# Nanobody side chains against an acyl-CoA thioesterase

The target was an acyl-CoA thioesterase from Sphingomonadaceae.

Target sequence: MNGHIFGGWILSQMDIAAGIAAGVRAKGPVATIAIDGMKFLRPILLGDLLSVYADVRRVGNTSLTIDVEVMVQRRGTMEEMVVTQGVFVFVAIGEDGRPRPVPKE

Starting nanobody (VHH), numbered sequentially along the chain: QVQLQESGGGLVQAGGSLRLSCKASGITVSNYIMTWYRQAPGKERELVALIYPSGATGTVDSVKGRFTISRDNVQNTVYLEMNNLKPEDTAVYYCNAEGPFEPVDYWGQGTQVTVSS

The predicted pose of the binder on its target:
């Protein structure tokens, strides 16, 4: 390995974080239906301390739009920087996998 | 100006079939989450079926195996094929477009479906 983390791995971490945020807001299961605006701004290096932030941007009738940002703190420094960003869209589903509305309450 | 225009409703006997259409103008249906809702008198509006931009579809359990949602991108139209209709399916059916990335929420005027026993 050249010390870089593969983009697919960070995508799965972002999806997990966004899915938790969406699931909490939807008060139940969600599924990813779209990802947009992915920006790989800087490499993620071995030894980096990663932080993934997920914020609900919008709640629709059946969908939730989540902004996701990955920051790192480089090993041996106090420097923090944004390395990856993306927008994840989830839909609310029941335990049976069928569609349901996002609760308004 | 965005418009969703439902058609195809009517009176049908139990066990019968109907196909609802939702013709859109001002948007491209394949870029939106297109959803059918229904509302019976005295009840809250409920989700029935949806189709995502990817083409993947879903239905609620109460219409499983009886209703099918589909999309014709050339005609910019979403369909709801309703088979083996029951009196419980009687409602006004509404077409909805919800943007996955933009904060939009468009509704049609509705079409009445009445299923007699």

All structures and binding effects described here were computed rather than measured, and the predictions may be mistaken.

## CDR2 beside the target's Pro99

The first variant, L50I in CDR2, increased predicted affinity over the starting design. Like the leucine before it, Ile50 lay against target loop residues Thr62 and Pro99. Isoleucine branches closer to the backbone and may have filled this space better, although the contacts did not explain the gain. CDR3 even lost its contact with target Gly60 and its backbone hydrogen bonds to target Arg58 and Thr65. This variant became the running best.

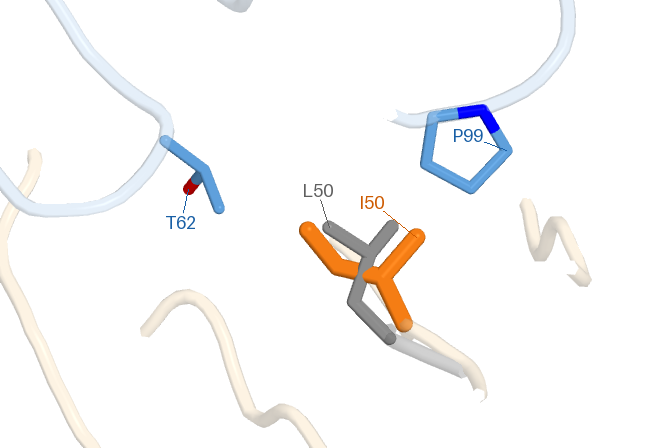
L50I near target Thr62 and Pro99, with the old side chain in gray, the new one in orange and target residues in blue. Only one of the repeated predictions is pictured each time, with dashes for its possible hydrogen bonds; a bond that most other predictions lack is treated as absent in the text.

At the same position, I50H was expected to hurt greatly. Where isoleucine had rested on target Thr62 and Pro99, histidine left the model without a reliable binding arrangement. A flat, polar ring probably suited this spot less well than either aliphatic side chain. Ile50 stayed.

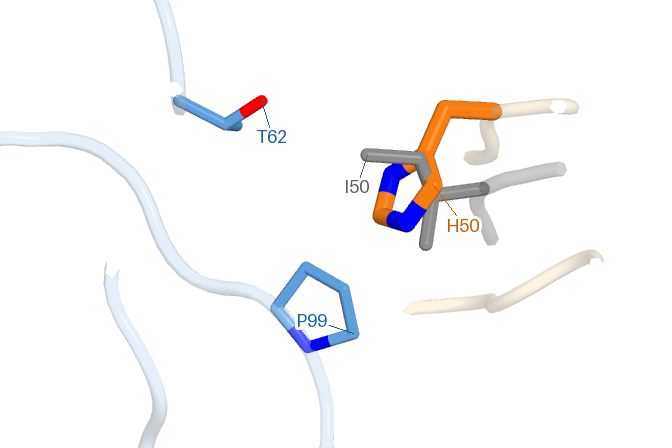
I50H with target Thr62 and Pro99.

## CDR3 along the Asn61 loop and nearby strands

With N96I in CDR3, predicted affinity fell sharply. Binder Asn96 had formed a hydrogen bond with target Asn61, which isoleucine only grazed. Binder Thr59 also lost its side-chain hydrogen bond to target Arg98. New contacts with target Thr62, Thr65 and Val87 appeared elsewhere but evidently did not compensate, suggesting that Asn61 needed a polar partner here.

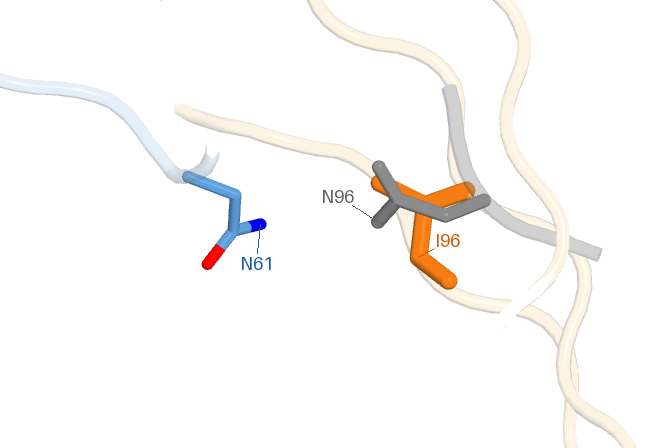
N96I beside target Asn61.

N96Y, too, was expected to hurt badly. The hydrogen bond from binder Asn96 to target Asn61 gave way to a complex that could not be modelled with confidence. Tyrosine can form hydrogen bonds, but its hydroxyl sits at the end of a long, rigid ring. Together, these variants pointed to a need for a short polar side chain, and Asn96 remained.

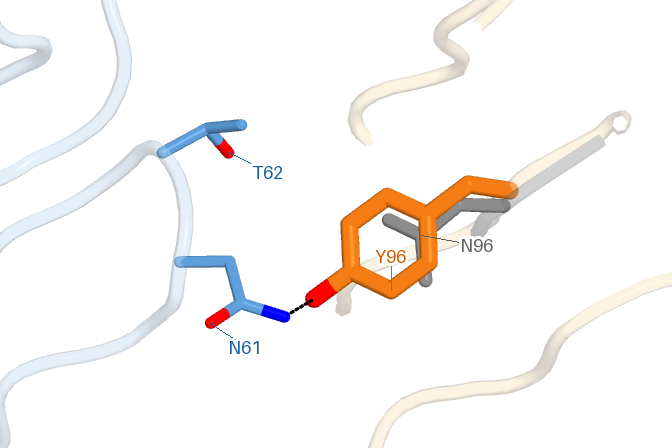
N96Y with target Asn61 and Thr62.

The CDR3 replacement P100Y was expected to help. Proline had packed against Ile33, Ala34 and Val89 on the target's strands. Tyr100 kept these partners and restored the backbone hydrogen bond to target Thr65. Nearby, binder Glu98 regained target Gly60, Gly99 regained its backbone bond to target Arg58, and Phe101 picked up target Val87.

Tyrosine offers a broad nonpolar face and frees the backbone from proline's ring, and either feature may have helped the loop settle. The running best now carried L50I/P100Y.

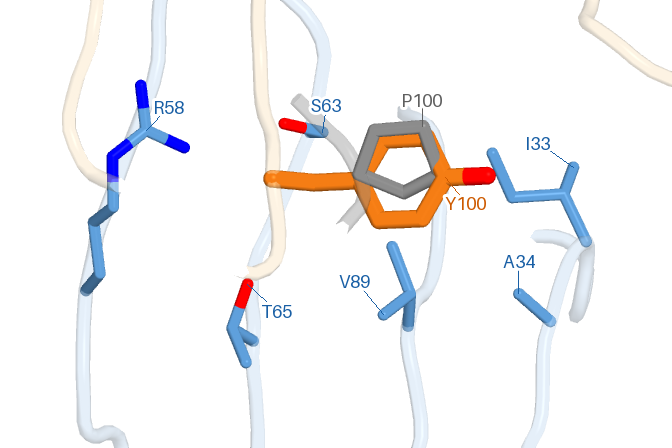
P100Y among target Ile33, Ala34, Arg58, Ser63, Thr65 and Val89.

Further along CDR3, V104L left predicted affinity essentially unchanged. Valine had only brushed target Arg58, and leucine made no lasting contact with the target, although binder Glu98 gained packing against target Thr62. The extra carbon apparently had little to engage at this edge of the interface, so the running best kept valine.

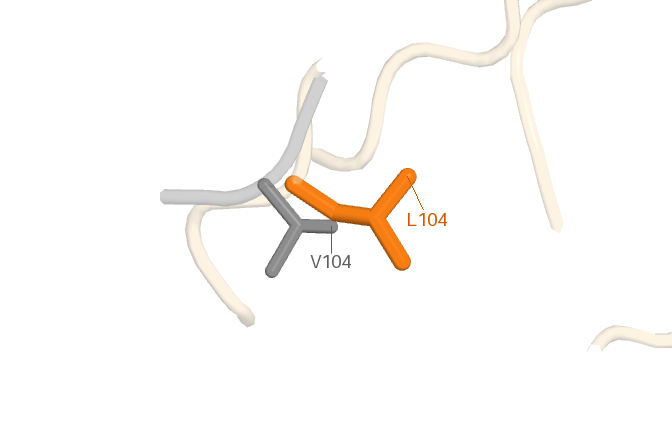
V104L, with no target residue close enough to be drawn.

A large decrease in predicted affinity followed D105Y. Like Asn96, this CDR3 aspartate had formed a hydrogen bond with target Asn61. With tyrosine, the model found no dependable placement for the nanobody. Exchanging a small carboxylate for a bulky neutral ring may have both removed the bond and crowded the target loop. The replacement was dropped.

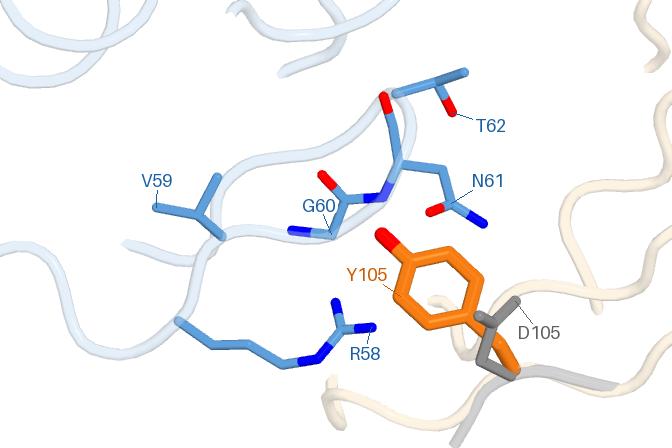
D105Y laid onto the earlier design's pose, near target Arg58, Val59, Gly60, Asn61 and Thr62.

## The target's Ile33 and Val91 patch and its surroundings

In CDR1, I33E was expected to hurt severely. The binder's Ile33 had packed against the target's own Ile33, a pairing of hydrocarbon side chains. The glutamate variant yielded no trustworthy complex. Burying a charge against a nonpolar surface means giving up water without gaining a partner, a plausible reason for the loss. The binder kept its isoleucine.

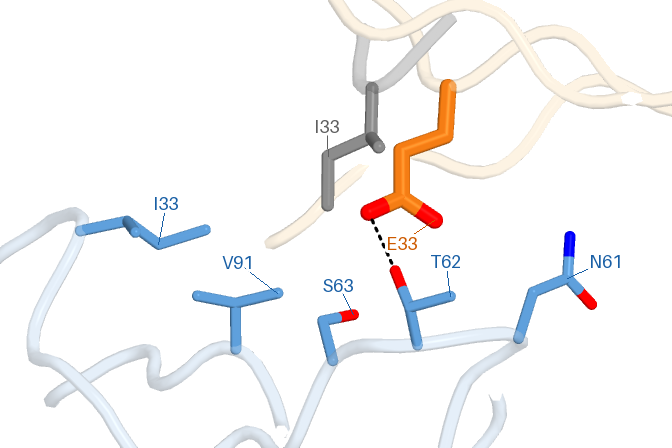
I33E with target Ile33, Asn61, Thr62, Ser63 and Val91.

Predicted affinity dropped steeply with Y52F in CDR2. Tyr52 had rested against target Ile33 and Val91, whereas the position of the phenylalanine variant on the target was uncertain. Only a hydroxyl had been removed, and no hydrogen bond from it to the target had been seen, so the contacts did not account for the result. Tyr52 stayed.

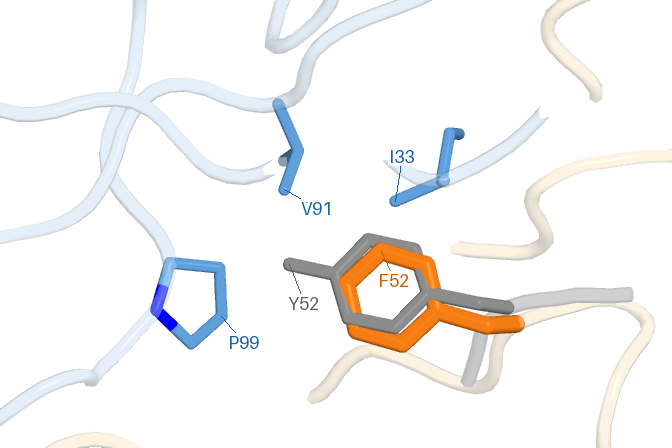
Y52F near target Ile33, Val91 and Pro99.

P103Y, in CDR3, decreased predicted affinity. Proline had packed against target Arg58. Tyrosine did so too, and added both packing and a hydrogen bond with target Arg57. The design thus fared worse despite touching more of the target. Proline may have been holding the loop in a useful shape, or the new contacts may have been too exposed to water to contribute much. Pro103 was retained.

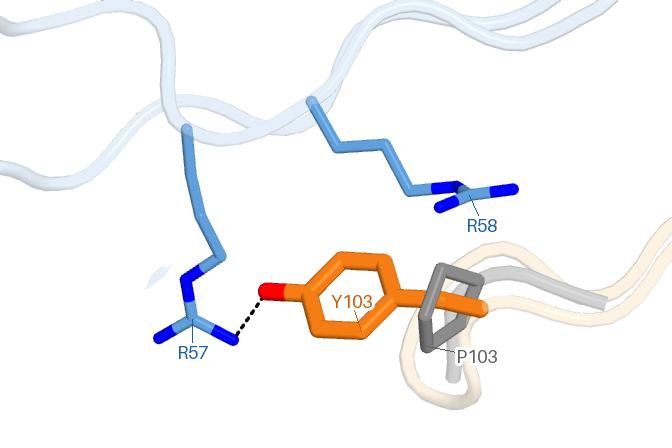
P103Y beside target Arg57 and Arg58.

Back in CDR2, Y52N was expected to hurt substantially. Asparagine removed the ring that had covered target Ile33 and Val91, and no convincing binding mode emerged. Lost packing was a possible cause, but phenylalanine had kept the ring and also fared poorly. The position seemed to need the whole tyrosine, ring and hydroxyl together, and it was left as it was.

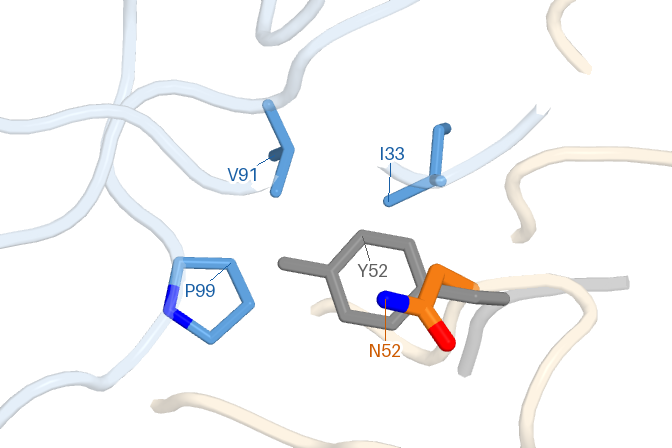
Y52N with target Ile33, Val91 and Pro99.

Y100W in CDR3 brought a steep decline in predicted affinity. Tryptophan matched tyrosine's packing on target Ile33, Ala34 and Val89 and kept the backbone hydrogen bond to target Thr65, so the contacts offered no explanation. Its larger double ring may have fitted less comfortably. Tyrosine's advantage over proline did not extend to a still bigger side chain, and Tyr100 remained.

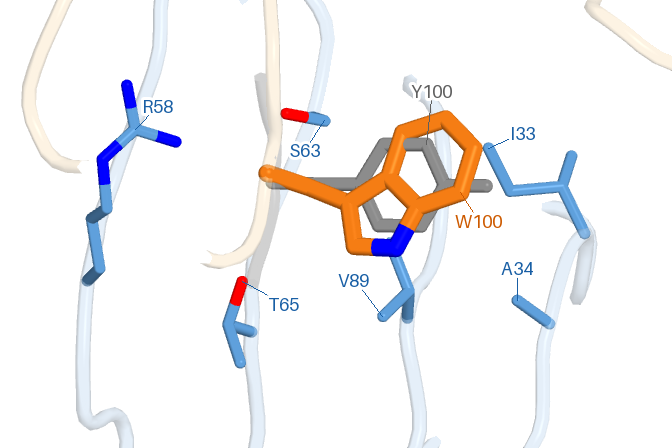
Y100W among target Ile33, Ala34, Arg58, Ser63, Thr65 and Val89.

The CDR1 replacement I33S was expected to hurt considerably. Serine scarcely reached target Ile33, against which isoleucine had packed. Binder Leu47 also lost contact with target Arg100, and Thr59 lost its side-chain hydrogen bond to target Arg98. Since charged glutamate and small, neutral serine both did poorly, this position probably depended on nonpolar bulk. Isoleucine stayed in place.

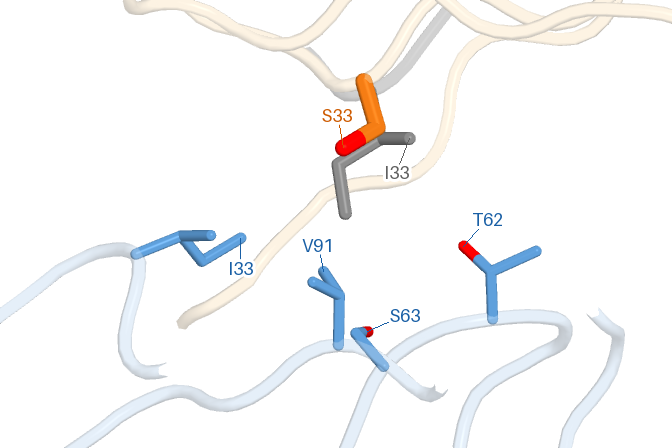
I33S near target Ile33, Thr62, Ser63 and Val91.

With G58V in CDR2, predicted affinity decreased greatly. Glycine had made only a glancing contact with target Pro99, yet the valine variant could not be placed reliably. Glycine takes up little room and permits unusual backbone angles. Valine may therefore have crowded the target loop or distorted CDR2 next to binder Thr59, which bonded to target Arg98. Gly58 was kept.

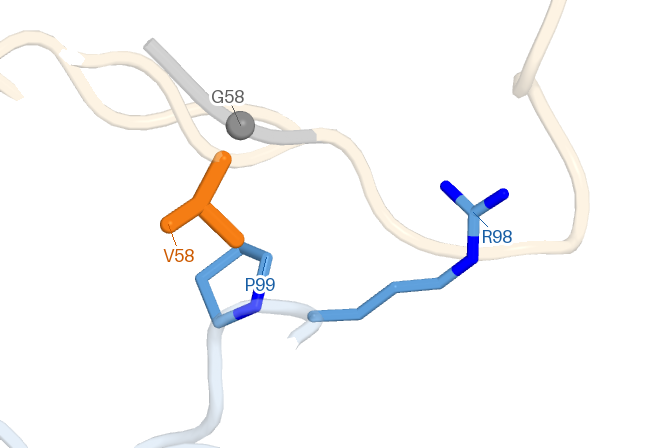
G58V laid onto the earlier design's pose, beside target Arg98 and Pro99.

## The C-terminal side of CDR3

D105N was expected to hurt a great deal. Asparagine preserved the aspartate's hydrogen bond to target Asn61, and the only contact lost was between binder Tyr100 and target Ile33. Both this replacement and the earlier tyrosine removed a negative charge. That charge may have strengthened the hydrogen bond or complemented this arginine-rich face of the target, though Asp105 showed no salt bridge. The aspartate stayed.

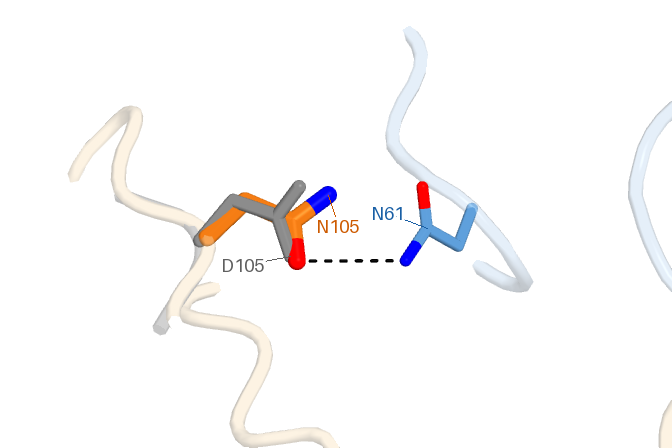
D105N beside target Asn61.

For E102W, the model predicted a large decrease in affinity. Neither glutamate nor tryptophan held a stable contact with the target, although binder Thr59 lost its side-chain hydrogen bond to target Arg98. With no direct contact to explain it, the effect may have come from the lost negative charge or an altered CDR3 shape. The variant was set aside.

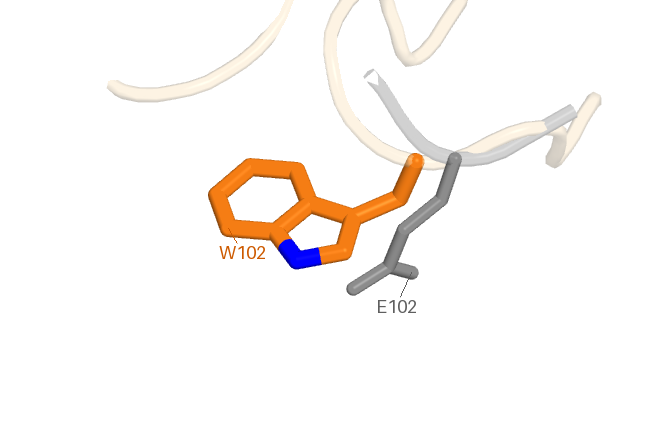
E102W, with no target residue near enough to be shown.

V104A increased predicted affinity. Alanine, like valine, only skimmed target Arg58, so no new contact explained the gain. Leucine had made no real difference here, which suggested that bulk contributed little. Shortening the side chain may have let CDR3 adopt its bound shape more easily. This variant became the running best.

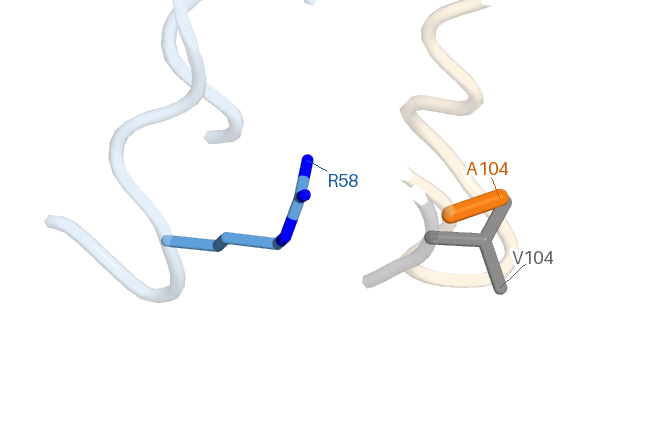
V104A beside target Arg58.

## The interface as a whole

The best design overall carried L50I/P100Y/V104A. Its predicted affinity was far higher than that of the starting nanobody, and its interface was modelled with confidence.

Final sequence: QVQLQESGGGLVQAGGSLRLSCKASGITVSNYIMTWYRQAPGKERELVAIIYPSGATGTVDSVKGRFTISRDNVQNTVYLEMNNLKPEDTAVYYCNAEGYFEPADYWGQGTQVTVSS

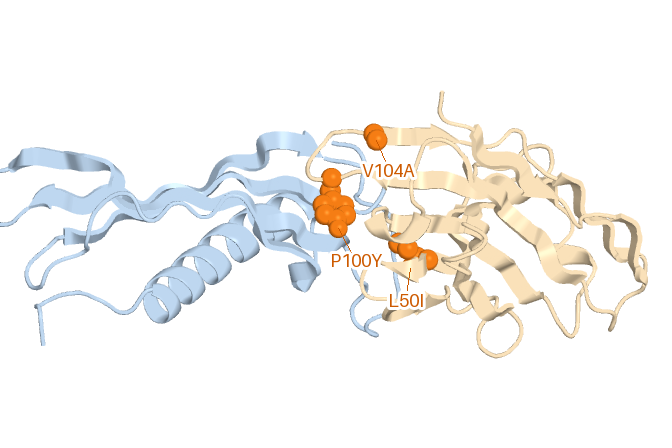
The whole final complex, with the target in pale blue, the binder in pale orange and the side chains that differ from the start as orange spheres.

On the target's strands, the predictions favored nonpolar and aromatic side chains of particular sizes. In the final model, binder Ile33 met target Ile33, Tyr52 met target Val91, and Tyr100 covered target Ile33, Ala34 and Val89. Binder Phe101, never varied, lay across target Ala34, Ile35, Asp36, Val87 and Val89.

Around the target's Asn61 loop, the predictions favored precisely placed polar groups: binder Asn96 and a charged Asp105, both bonded to Asn61. Binder Glu98, also untested, formed hydrogen bonds along target Asn61, Thr62 and Ser63.

Between target Thr62 and Pro99, isoleucine was the preferred binder residue at position 50. The adjoining contacts came from binder Leu47 on target Pro99, Arg100 and Pro101, and from binder Thr59 and Asp61, which held target Arg98 by hydrogen bonds and a salt bridge. None of those three binder residues was varied. At the margins, the predictions favored Gly58, Glu102, Pro103 and a small Ala104 in the binder.

The predictions argued against polar residues at binder positions 33 and 50, against trimming Tyr52 or enlarging Tyr100, and against removing the charge at 102 or 105. They also disfavored bulkier side chains at 58, 96 and 103, even where, as at 103, the larger residue reached more of the target.